# A nanobody against an XRE family transcriptional regulator

Target, an XRE family transcriptional regulator from Coriobacteriales: MAATALGKYLRRLRIDNDELLKTMADKLGIASSTLSSIETGRRNPPKEFAGRLAATYNLDPDELSALQDALDRSRDEVSLRIKELPGQDQQLAVAFARKFACLSEEQKKRLRGILEED

Starting nanobody, numbered sequentially along the chain: QVQLVESGGGLVQPGGSLRLSCAASGFTLSNYFLYWVRQAPGKGPEWLSHMLGRGGTIKYTDSVKGRFTISRDNAKNTLYLQMNSLKPDDTAVYYCVAVDPDNLSLRYWGQGTQVTVSS

Modelled complex:
């Protein structure tokens, strides 16, 4: 019923292009019911969904960043595959996962800065 | 190792032309979203043009439309920007950027090439 962050992004994109849900679904090569389910979070978007959307609607870099943010906000959890990392990187990844929810806002600000570099 | 290397910049008089090249190694350009971006002195980055997907859907910002042409040579794995009717306002460092369509946060930047338009 309620739209996810991704669903809100998609609806705004349709409004900006004066399109109905069916038109967008047709352009993306998926059923209208599938697109509706993706928007409400009942179905996860397929791996290629974001790339197909970006190409179909000629998204510029700012619009791509907003799309990725919407995708990130729509998920409940993330997983890191750490099996093939060096041991100290595995330990760092585990510590990160354990402590993230307990980080202060200042710690998160510093982490955000690191992640936005290079 | 993914790498983008721009070349073809230089000094040119107003009204002149330059062709920028962006050679890619470590990945296939046609599988990526491709952008040309410039940064003029004292300004933030300005998106100029893109080519998205294997079909090469193309868009230009208004300030360069009609003067600049983006193209790609898949055999050479190289992206191009043909710049005609250059103006002093086009003076900037020009970058090519490749974005992974499967992870829109994963972006590869070249080192940039300087273009200076001056009489």
């Amino acid at each position: 019923m309620a739209a996810t962050a991704l669903g809100k992004y998609l609806r705004r994109l349709r409004i900006d292009n004066d399109e109905l849900l069916k038109t967008m679904a047709d352009k993306l090569g998926i059923a209208s019911s599938t697109l509706s389910s993706i928007e409400t979070g009942r179905r996860n978007p397929p791996k290629e969904f974001a790339g197909r959307l970006a190409a179909t609607y000629n998204l510029d870099p700012d619009e791509l960043s907003a799309l990725q943010d919407a995708l990130d906000r729509s998920r409940d959890e993330v997983s890191l595959r750490i099996k093939e990392l060096p041991g100290q990187d595995q330990q760092l990844a585990v510590a990160f996962a354990r402590k993230f929810a307990c980080l202060s806002e200042e710690q998160k600000k510093r982490l955000r800065g690191i992640l936005e570099e290079d | 190792q993914v790498q983008l290397v721009e070349s073809g910049g230089g000094l040119v008089q107003p009204g002149g032309s330059l062709r920028l090249s962006c050679a890619a190694s470590g990945f296939t350009l046609s599988n990526y979203f491709l952008y040309w971006v410039r940064q003029a002195p004292g300004k933030g980055p300005e998106w100029l043009s893109h080519m998205l997907g294997r079909g090469g859907t193309i868009k230009y910002t208004d300030s360069v439309k009609g003067r600049f042409t983006i193209s790609r040579d898949n055999a050479k794995n190289t992206l191009y920007l043909q710049m005609n009717s250059l103006k002093p306002d086009d003076t900037a460092v020009y970058y090519c950027v490749a974005v992974d369509p499967d992870n829109l946060s994963l972006r590869y930047w070249g080192q940039g090439t300087q273009v200076t338009v001056s009489s």

Every structure and outcome here is a computed prediction, and none has been measured in an experiment.

## The binder's three loops

Q: What does Leu52Trp/Lys59Leu/Pro101Gly/Leu104Pro do to the starting nanobody?

A: The modelled interaction gets weaker. Originally, binder Leu104 rests on target Leu64, Leu67 and Gln68, and binder Pro101 shares a backbone hydrogen bond with target Gly51. Changing both may reshape CDR3, though no reliable pose is available to check.

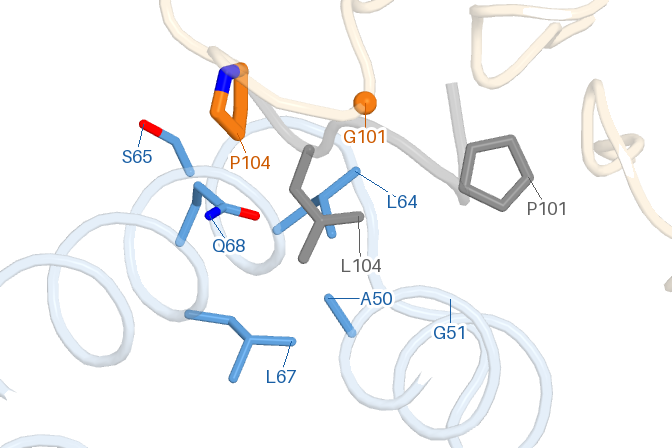
Leu104Pro and Pro101Gly near target Gly51, Leu64 and Gln68, with old side chains gray, new ones orange and target residues blue. In every panel, a dashed line is a polar contact in that particular model; the description keeps to bonds found in a majority of the models.

Q: How does Tyr35Arg/Leu52Glu/Ser105Gly/Arg107Gln compare with the start?

A: It comes out behind in the prediction, with its placement uncertain. Binder Tyr35 normally covers target Pro61 and Leu64, and binder Leu52 meets target Ala55. Charged replacements probably suit these nonpolar surfaces poorly.

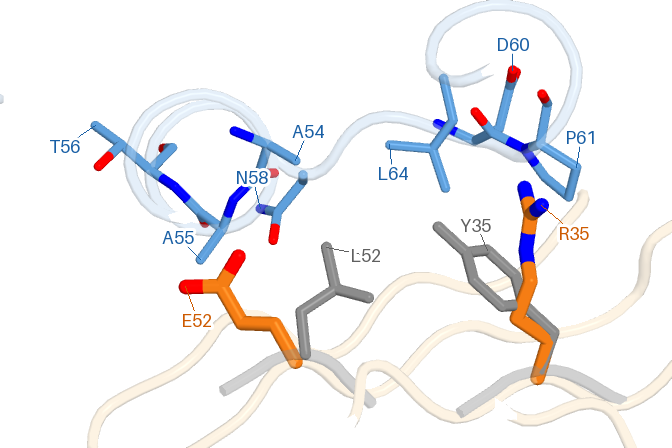
Tyr35Arg and Leu52Glu, laid onto the earlier pose, near target Ala55, Pro61 and Leu64.

Q: What follows from Phe33Glu/His50Tyr/Asp102Phe/Ser105Asn?

A: The predicted interaction is weaker than the start's, and no dependable pose emerges. The binder's Phe33 ring originally lies over target Gly51, Ala54 and Ala55, whose side chains could do little to stabilize a buried glutamate.

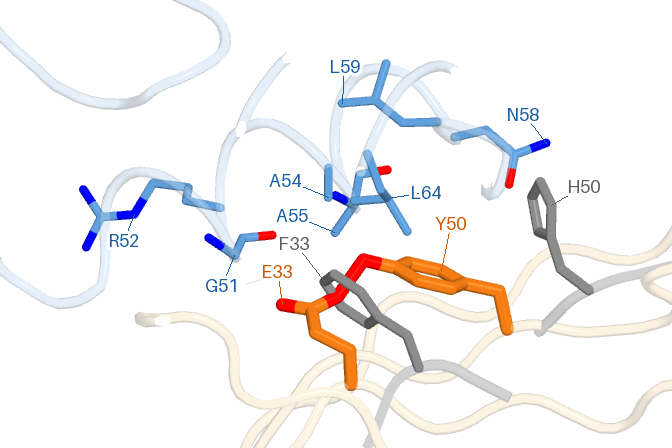
Phe33Glu and His50Tyr beside target Gly51, Ala54, Ala55 and Asn58.

## Around target Ala55 and Leu64

Q: How does Thr57Asn/Asp100Ser/Leu104Phe fare?

A: It comes out far ahead in the prediction and becomes the template, the design that receives subsequent edits. Binder Phe104 keeps leucine's contacts and also reaches target Ala50, suggesting that the ring fills this hydrophobic patch better. Where binder Thr57 only grazes target Asn58, the new asparagine hydrogen-bonds to the backbone of target Ala55. Binder position 100 makes no lasting contact either way. No single edit can be given the credit.

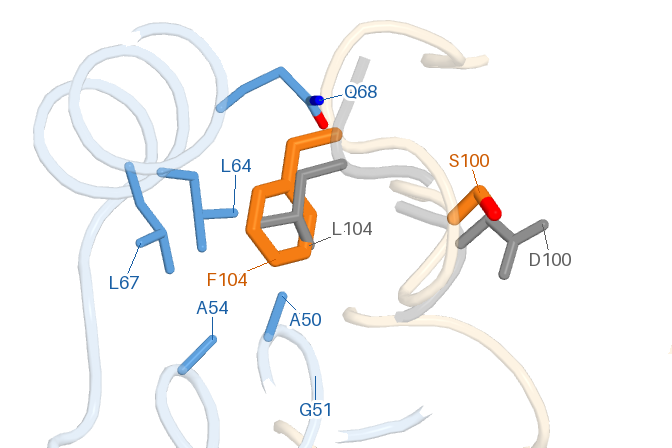
Leu104Phe and Asp100Ser with target Ala50, Leu64, Leu67 and Gln68.

Q: What does Gly53Asp/Val99Asp/Phe104Trp/Ser105Arg do to this template?

A: The modelled interaction gets much weaker, leaving the pose unresolved. Binder Val99 and Phe104 both lean on target Leu64 in the template, so added charge at one and added bulk at the other are plausible causes.

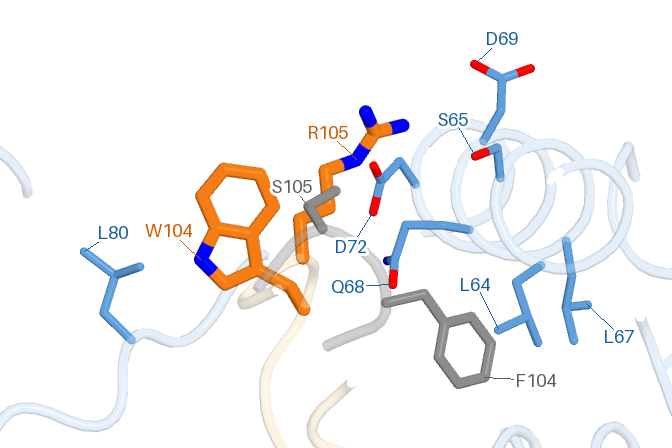
Phe104Trp and Ser105Arg, laid onto the earlier pose, near target Leu64, Gln68 and Asp72.

Q: Where does Phe33Met/Asn57Met/Phe104Ile land?

A: Behind the template in the prediction. Binder Met33 keeps target Leu64 but loses Gly51, Ala54 and Ala55, which a flat ring seems to cover better. Binder Met57 trades a hydrogen bond for packing against target Asn58, while binder Ile104 reaches the same residues as phenylalanine. Elsewhere in the binder, Tyr35 and Arg107 lose hydrogen bonds to the target backbone and Pro101 regains its own.

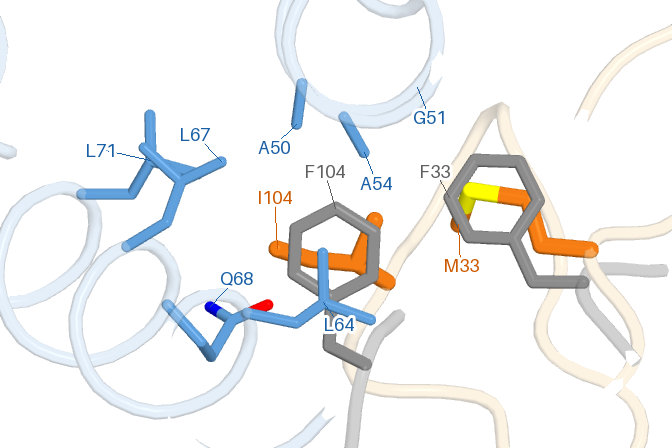
Phe104Ile and Phe33Met among target Ala50, Ala54, Leu64 and Leu67.

Q: What happens with Gly55Asp/Asn57Thr/Asn103Ser/Phe104Pro?

A: The prediction puts it far behind and cannot settle on a pose. The binder gives up the amide that bonds to target Ala55 and the ring against target Leu64 and Leu67. Either loss could matter.

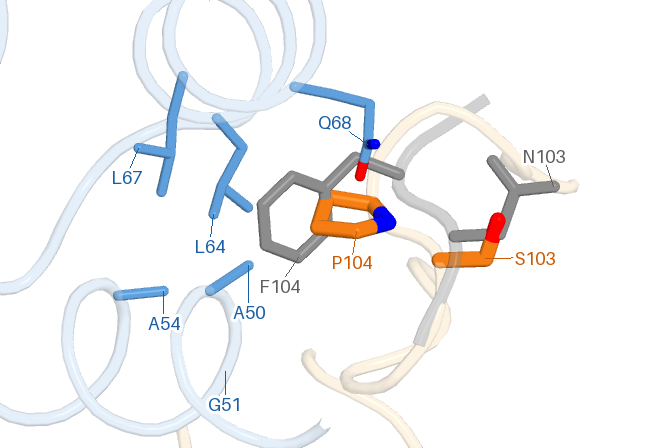
Phe104Pro and Asn103Ser near target Leu64, Leu67 and Gln68.

Q: And with Phe33Leu/Tyr35Gly/Ile58Val/Phe104Tyr?

A: A much weaker modelled interaction results, with no trustworthy placement. In the template, all three edited aromatic residues touch target Leu64. Shrinking one and removing another's side chain may hollow out that cluster.

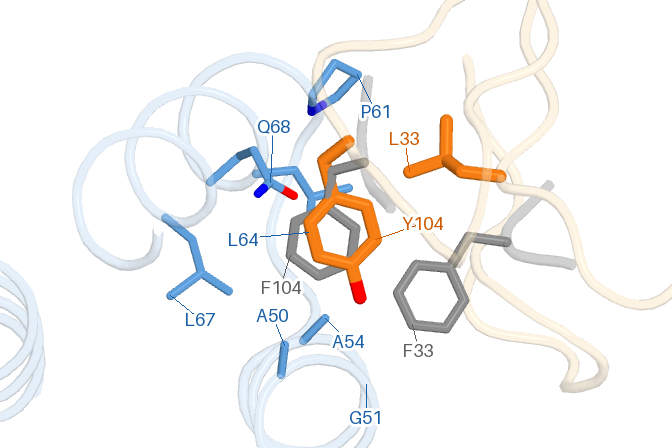
Phe104Tyr and Phe33Leu near target Ala54, Pro61 and Leu64.

Q: What is the effect of Leu29Ile/Ser30Ile/Asn57Thr/Phe104Leu?

A: This design falls far behind in the prediction. Restoring the starting residues at binder positions 57 and 104 removes the hydrogen bond to target Ala55 and the packing on target Ala50. Binder positions 29 and 30 stay off the interface, so the reversions are the likelier cause, which suggests that Asn57, Phe104 or both underlie the earlier gain.

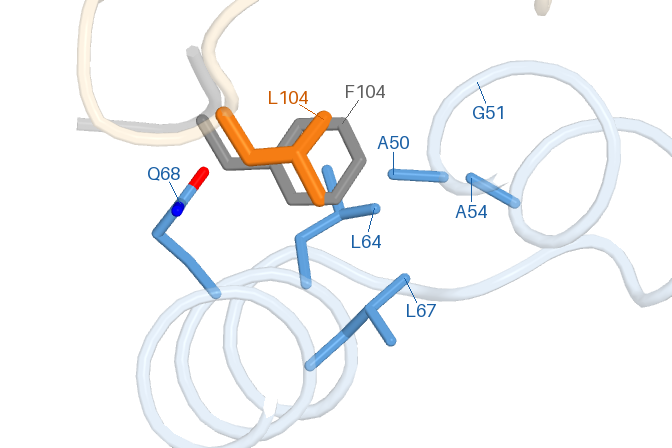
Phe104Leu facing target Ala50, Leu64, Leu67 and Gln68.

## Along the target helix beginning at Pro61

Q: How does Tyr35Arg/Val99Asn/Arg107Asn turn out?

A: The modelled interaction weakens sharply, and the pose is uncertain. Binder Tyr35 and Val99 normally shelter target Leu64, a job that polar replacements probably do poorly. The shorter Asn107 may also miss arginine's hydrogen bonds to target Pro61 and Ser65.

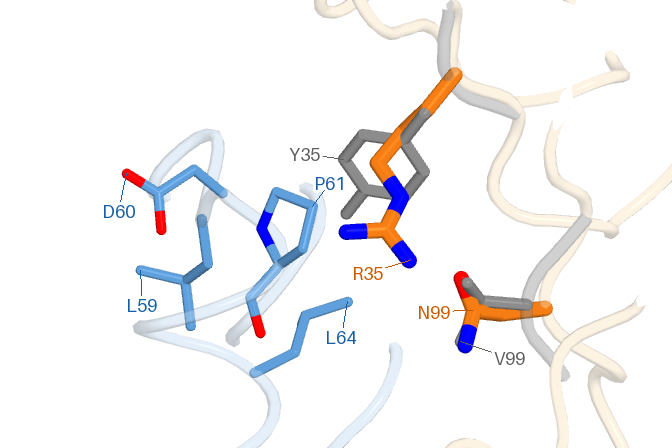
Tyr35Arg and Val99Asn, laid onto the earlier pose, near target Asp60, Pro61 and Leu64.

Q: What about Gly53Met/Ile58Asn/Phe104Trp?

A: It comes out far behind in the prediction, without a reliable pose. Both designs with binder Trp104 fare badly, so the double ring may be too large, but each carries other edits that could be responsible.

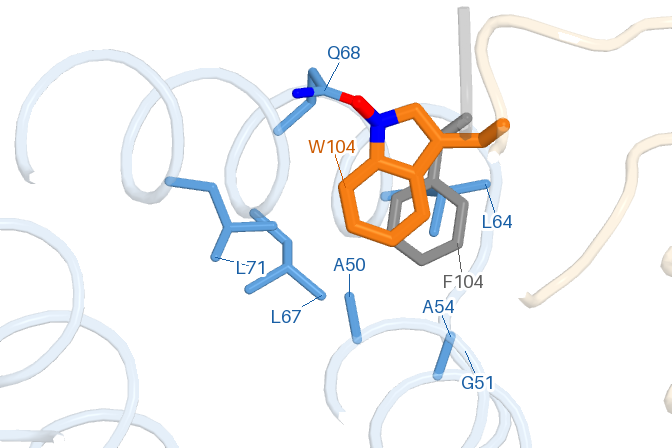
Phe104Trp among target Ala50, Leu64, Leu67 and Leu71.

Q: What comes of Phe33Leu/Tyr35Phe/Phe104Tyr?

A: The modelled interaction gets weaker. Binder Leu33, like methionine, retains only target Leu64. Lacking a hydroxyl, binder Phe35 keeps its packing but loses the hydrogen bond to target Leu59. Binder Tyr104 adds a bond to the backbone of target Gly51, and binder Arg107 swaps its bond to target Ser65 for a salt bridge with Asp62, but these apparently do not compensate.

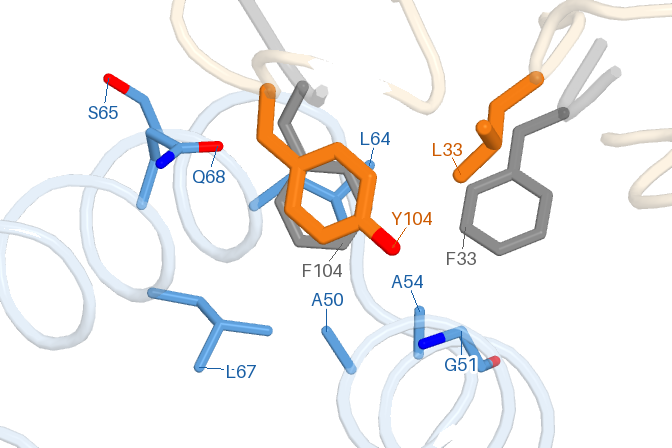
Phe104Tyr and Phe33Leu beside target Gly51, Ala54 and Leu64.

Q: Where does Leu34Met/Arg54Pro/Ser105Tyr/Arg107Val land?

A: It comes out ahead in the prediction, and all four edits pass into the new template. Binder Ser105 only brushes target Gln68, whereas tyrosine lies against Gln68 and Asp72 and hydrogen-bonds to the latter. Binder Asn57, Ile58 and Lys59 also gain contacts with target Asn58. Together these seem to outweigh the loss of binder Arg107's hydrogen bonds and most of Tyr35's contacts. Binder positions 34 and 54 make no persistent contact, though indirect effects are possible.

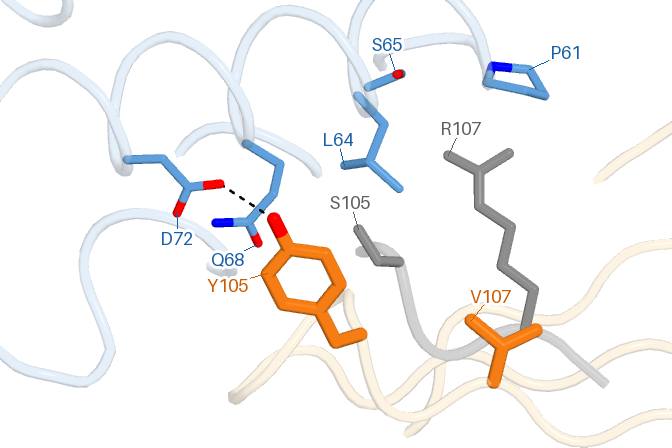
Ser105Tyr and Arg107Val along target Pro61, Ser65, Gln68 and Asp72.

## CDR3 and the neighbouring loops

Q: What does Ser30Arg/Asn57Ser/Phe104Leu/Tyr105Ser do to this template?

A: The modelled interaction becomes much weaker. Binder Ser57 loses the bond to target Ala55, binder Leu104 misses target Gly51, which phenylalanine now touches, and binder Ser105 loses target Asp72. With binder Arg30 off the interface, the shorter reach of these three side chains is the likely explanation.

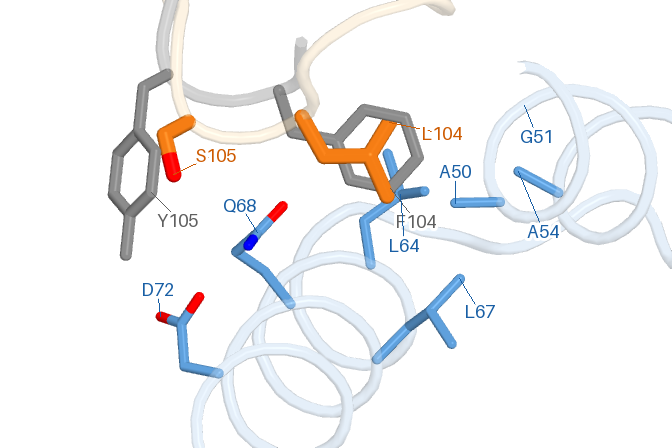
Phe104Leu and Tyr105Ser near target Gly51, Gln68 and Asp72.

Q: How does Ser30Glu/Gly55Glu/Tyr105Pro fare?

A: The prediction leaves it far behind, with no clear pose. Binder positions 30 and 55 make no stable contact in the template, so suspicion falls on Pro105, which lacks the hydroxyl to reach target Asp72 and may distort CDR3.

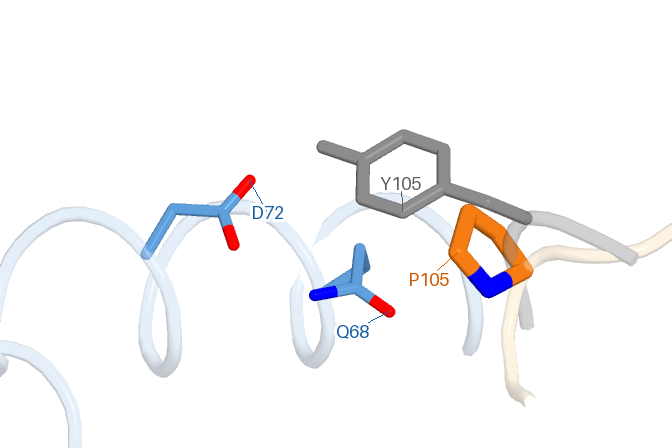
Tyr105Pro, laid onto the earlier pose, beside target Gln68 and Asp72.

Q: What follows from Phe33Leu/Pro101Gly/Tyr105Arg?

A: The modelled interaction weakens greatly, and placement is unreliable. Arginine could in principle pair with target Asp72, but the binder loses two contacting rings, and glycine may loosen CDR3.

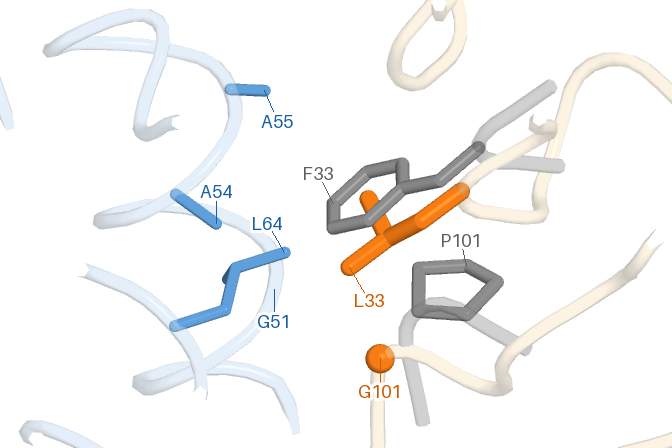
Phe33Leu and Pro101Gly near target Gly51, Ala54, Ala55 and Leu64.

Q: What happens with Tyr35Ser/Asn57Glu/Ile58Tyr?

A: It trails far behind in the prediction. The pose shifts, and the edited positions let go of target Pro61, Ala55 and Asn58. Binder His50, Leu52 and Asp102 lose contacts too, suggesting that the edited residues help seat the whole nanobody.

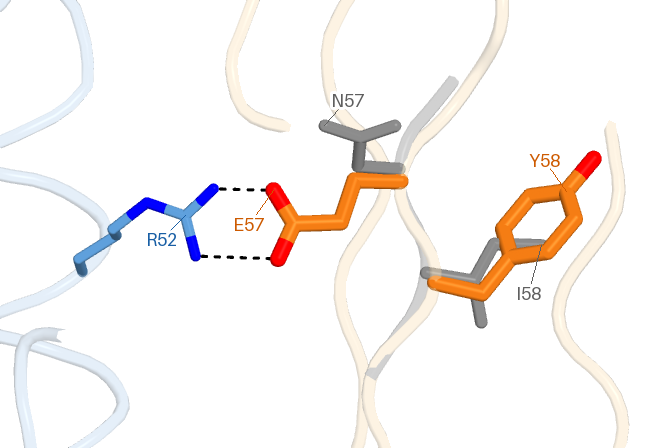
Asn57Glu and Ile58Tyr near target Arg52, with the old binder laid onto the new pose.

Q: How does Leu29Phe/Pro101Gln/Phe104Pro/Tyr105Ser compare?

A: Its modelled interaction is far weaker, with no credible pose. The binder loses the adjacent rings that reach from target Ala50 to Asp72, probably stripping CDR3 of its main contact surface.

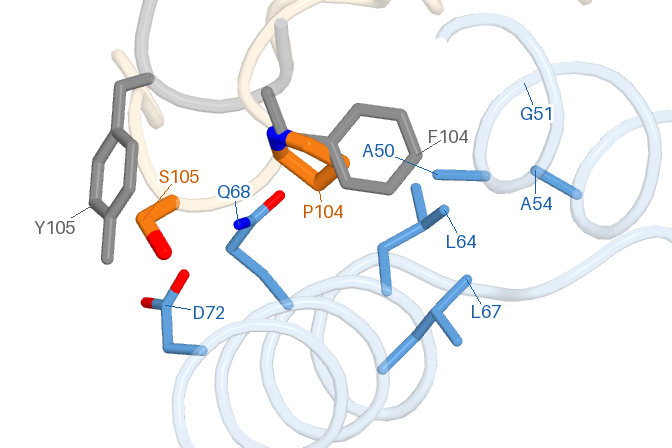
Phe104Pro and Tyr105Ser facing target Ala50, Leu64, Gln68 and Asp72.

## The whole interface

The best design carries Thr57Asn/Asp100Ser/Leu104Phe plus Leu34Met/Arg54Pro/Ser105Tyr/Arg107Val. It comes out far ahead of the start in the prediction, with moderate confidence in its interface.

Its sequence: QVQLVESGGGLVQPGGSLRLSCAASGFTLSNYFMYWVRQAPGKGPEWLSHMLGPGGNIKYTDSVKGRFTISRDNAKNTLYLQMNSLKPDDTAVYYCVAVSPDNFYLVYWGQGTQVTVSS

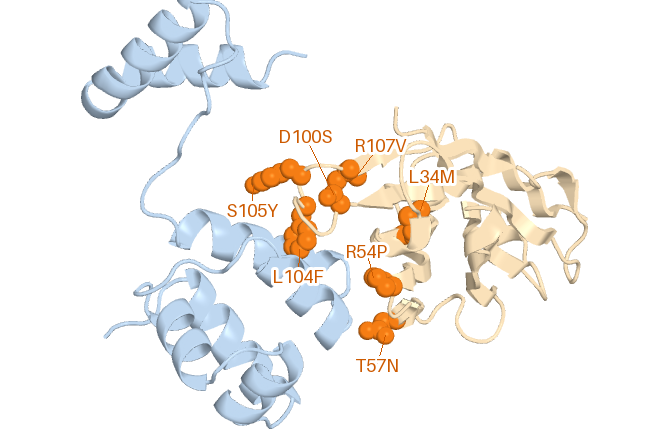
The final complex, with the target pale blue, the binder pale orange and side chains that differ from the start as orange spheres.

The predictions favor aromatic rings over the target's nonpolar helix faces: binder Phe33 across target Gly51, Ala54, Ala55 and Leu64, and binder Phe104 against target Ala50, Leu64 and Leu67. Binder Tyr35 and Trp47 cover target Pro61, while binder Leu52 meets target Ala55.

Around that core, they favor neutral hydrogen-bonding side chains with enough reach: binder Asn57 for the backbone of target Ala55, and binder Tyr105 for target Asp72. Target Asn58 takes further hydrogen bonds from binder His50, Lys59 and the Ile58 backbone.

Because edits always come in groups, the warnings are inferences. The predictions disfavor charge against the nonpolar patch, smaller side chains at binder positions 33 and 35, tryptophan or a return to leucine at 104, and proline at 104 or 105.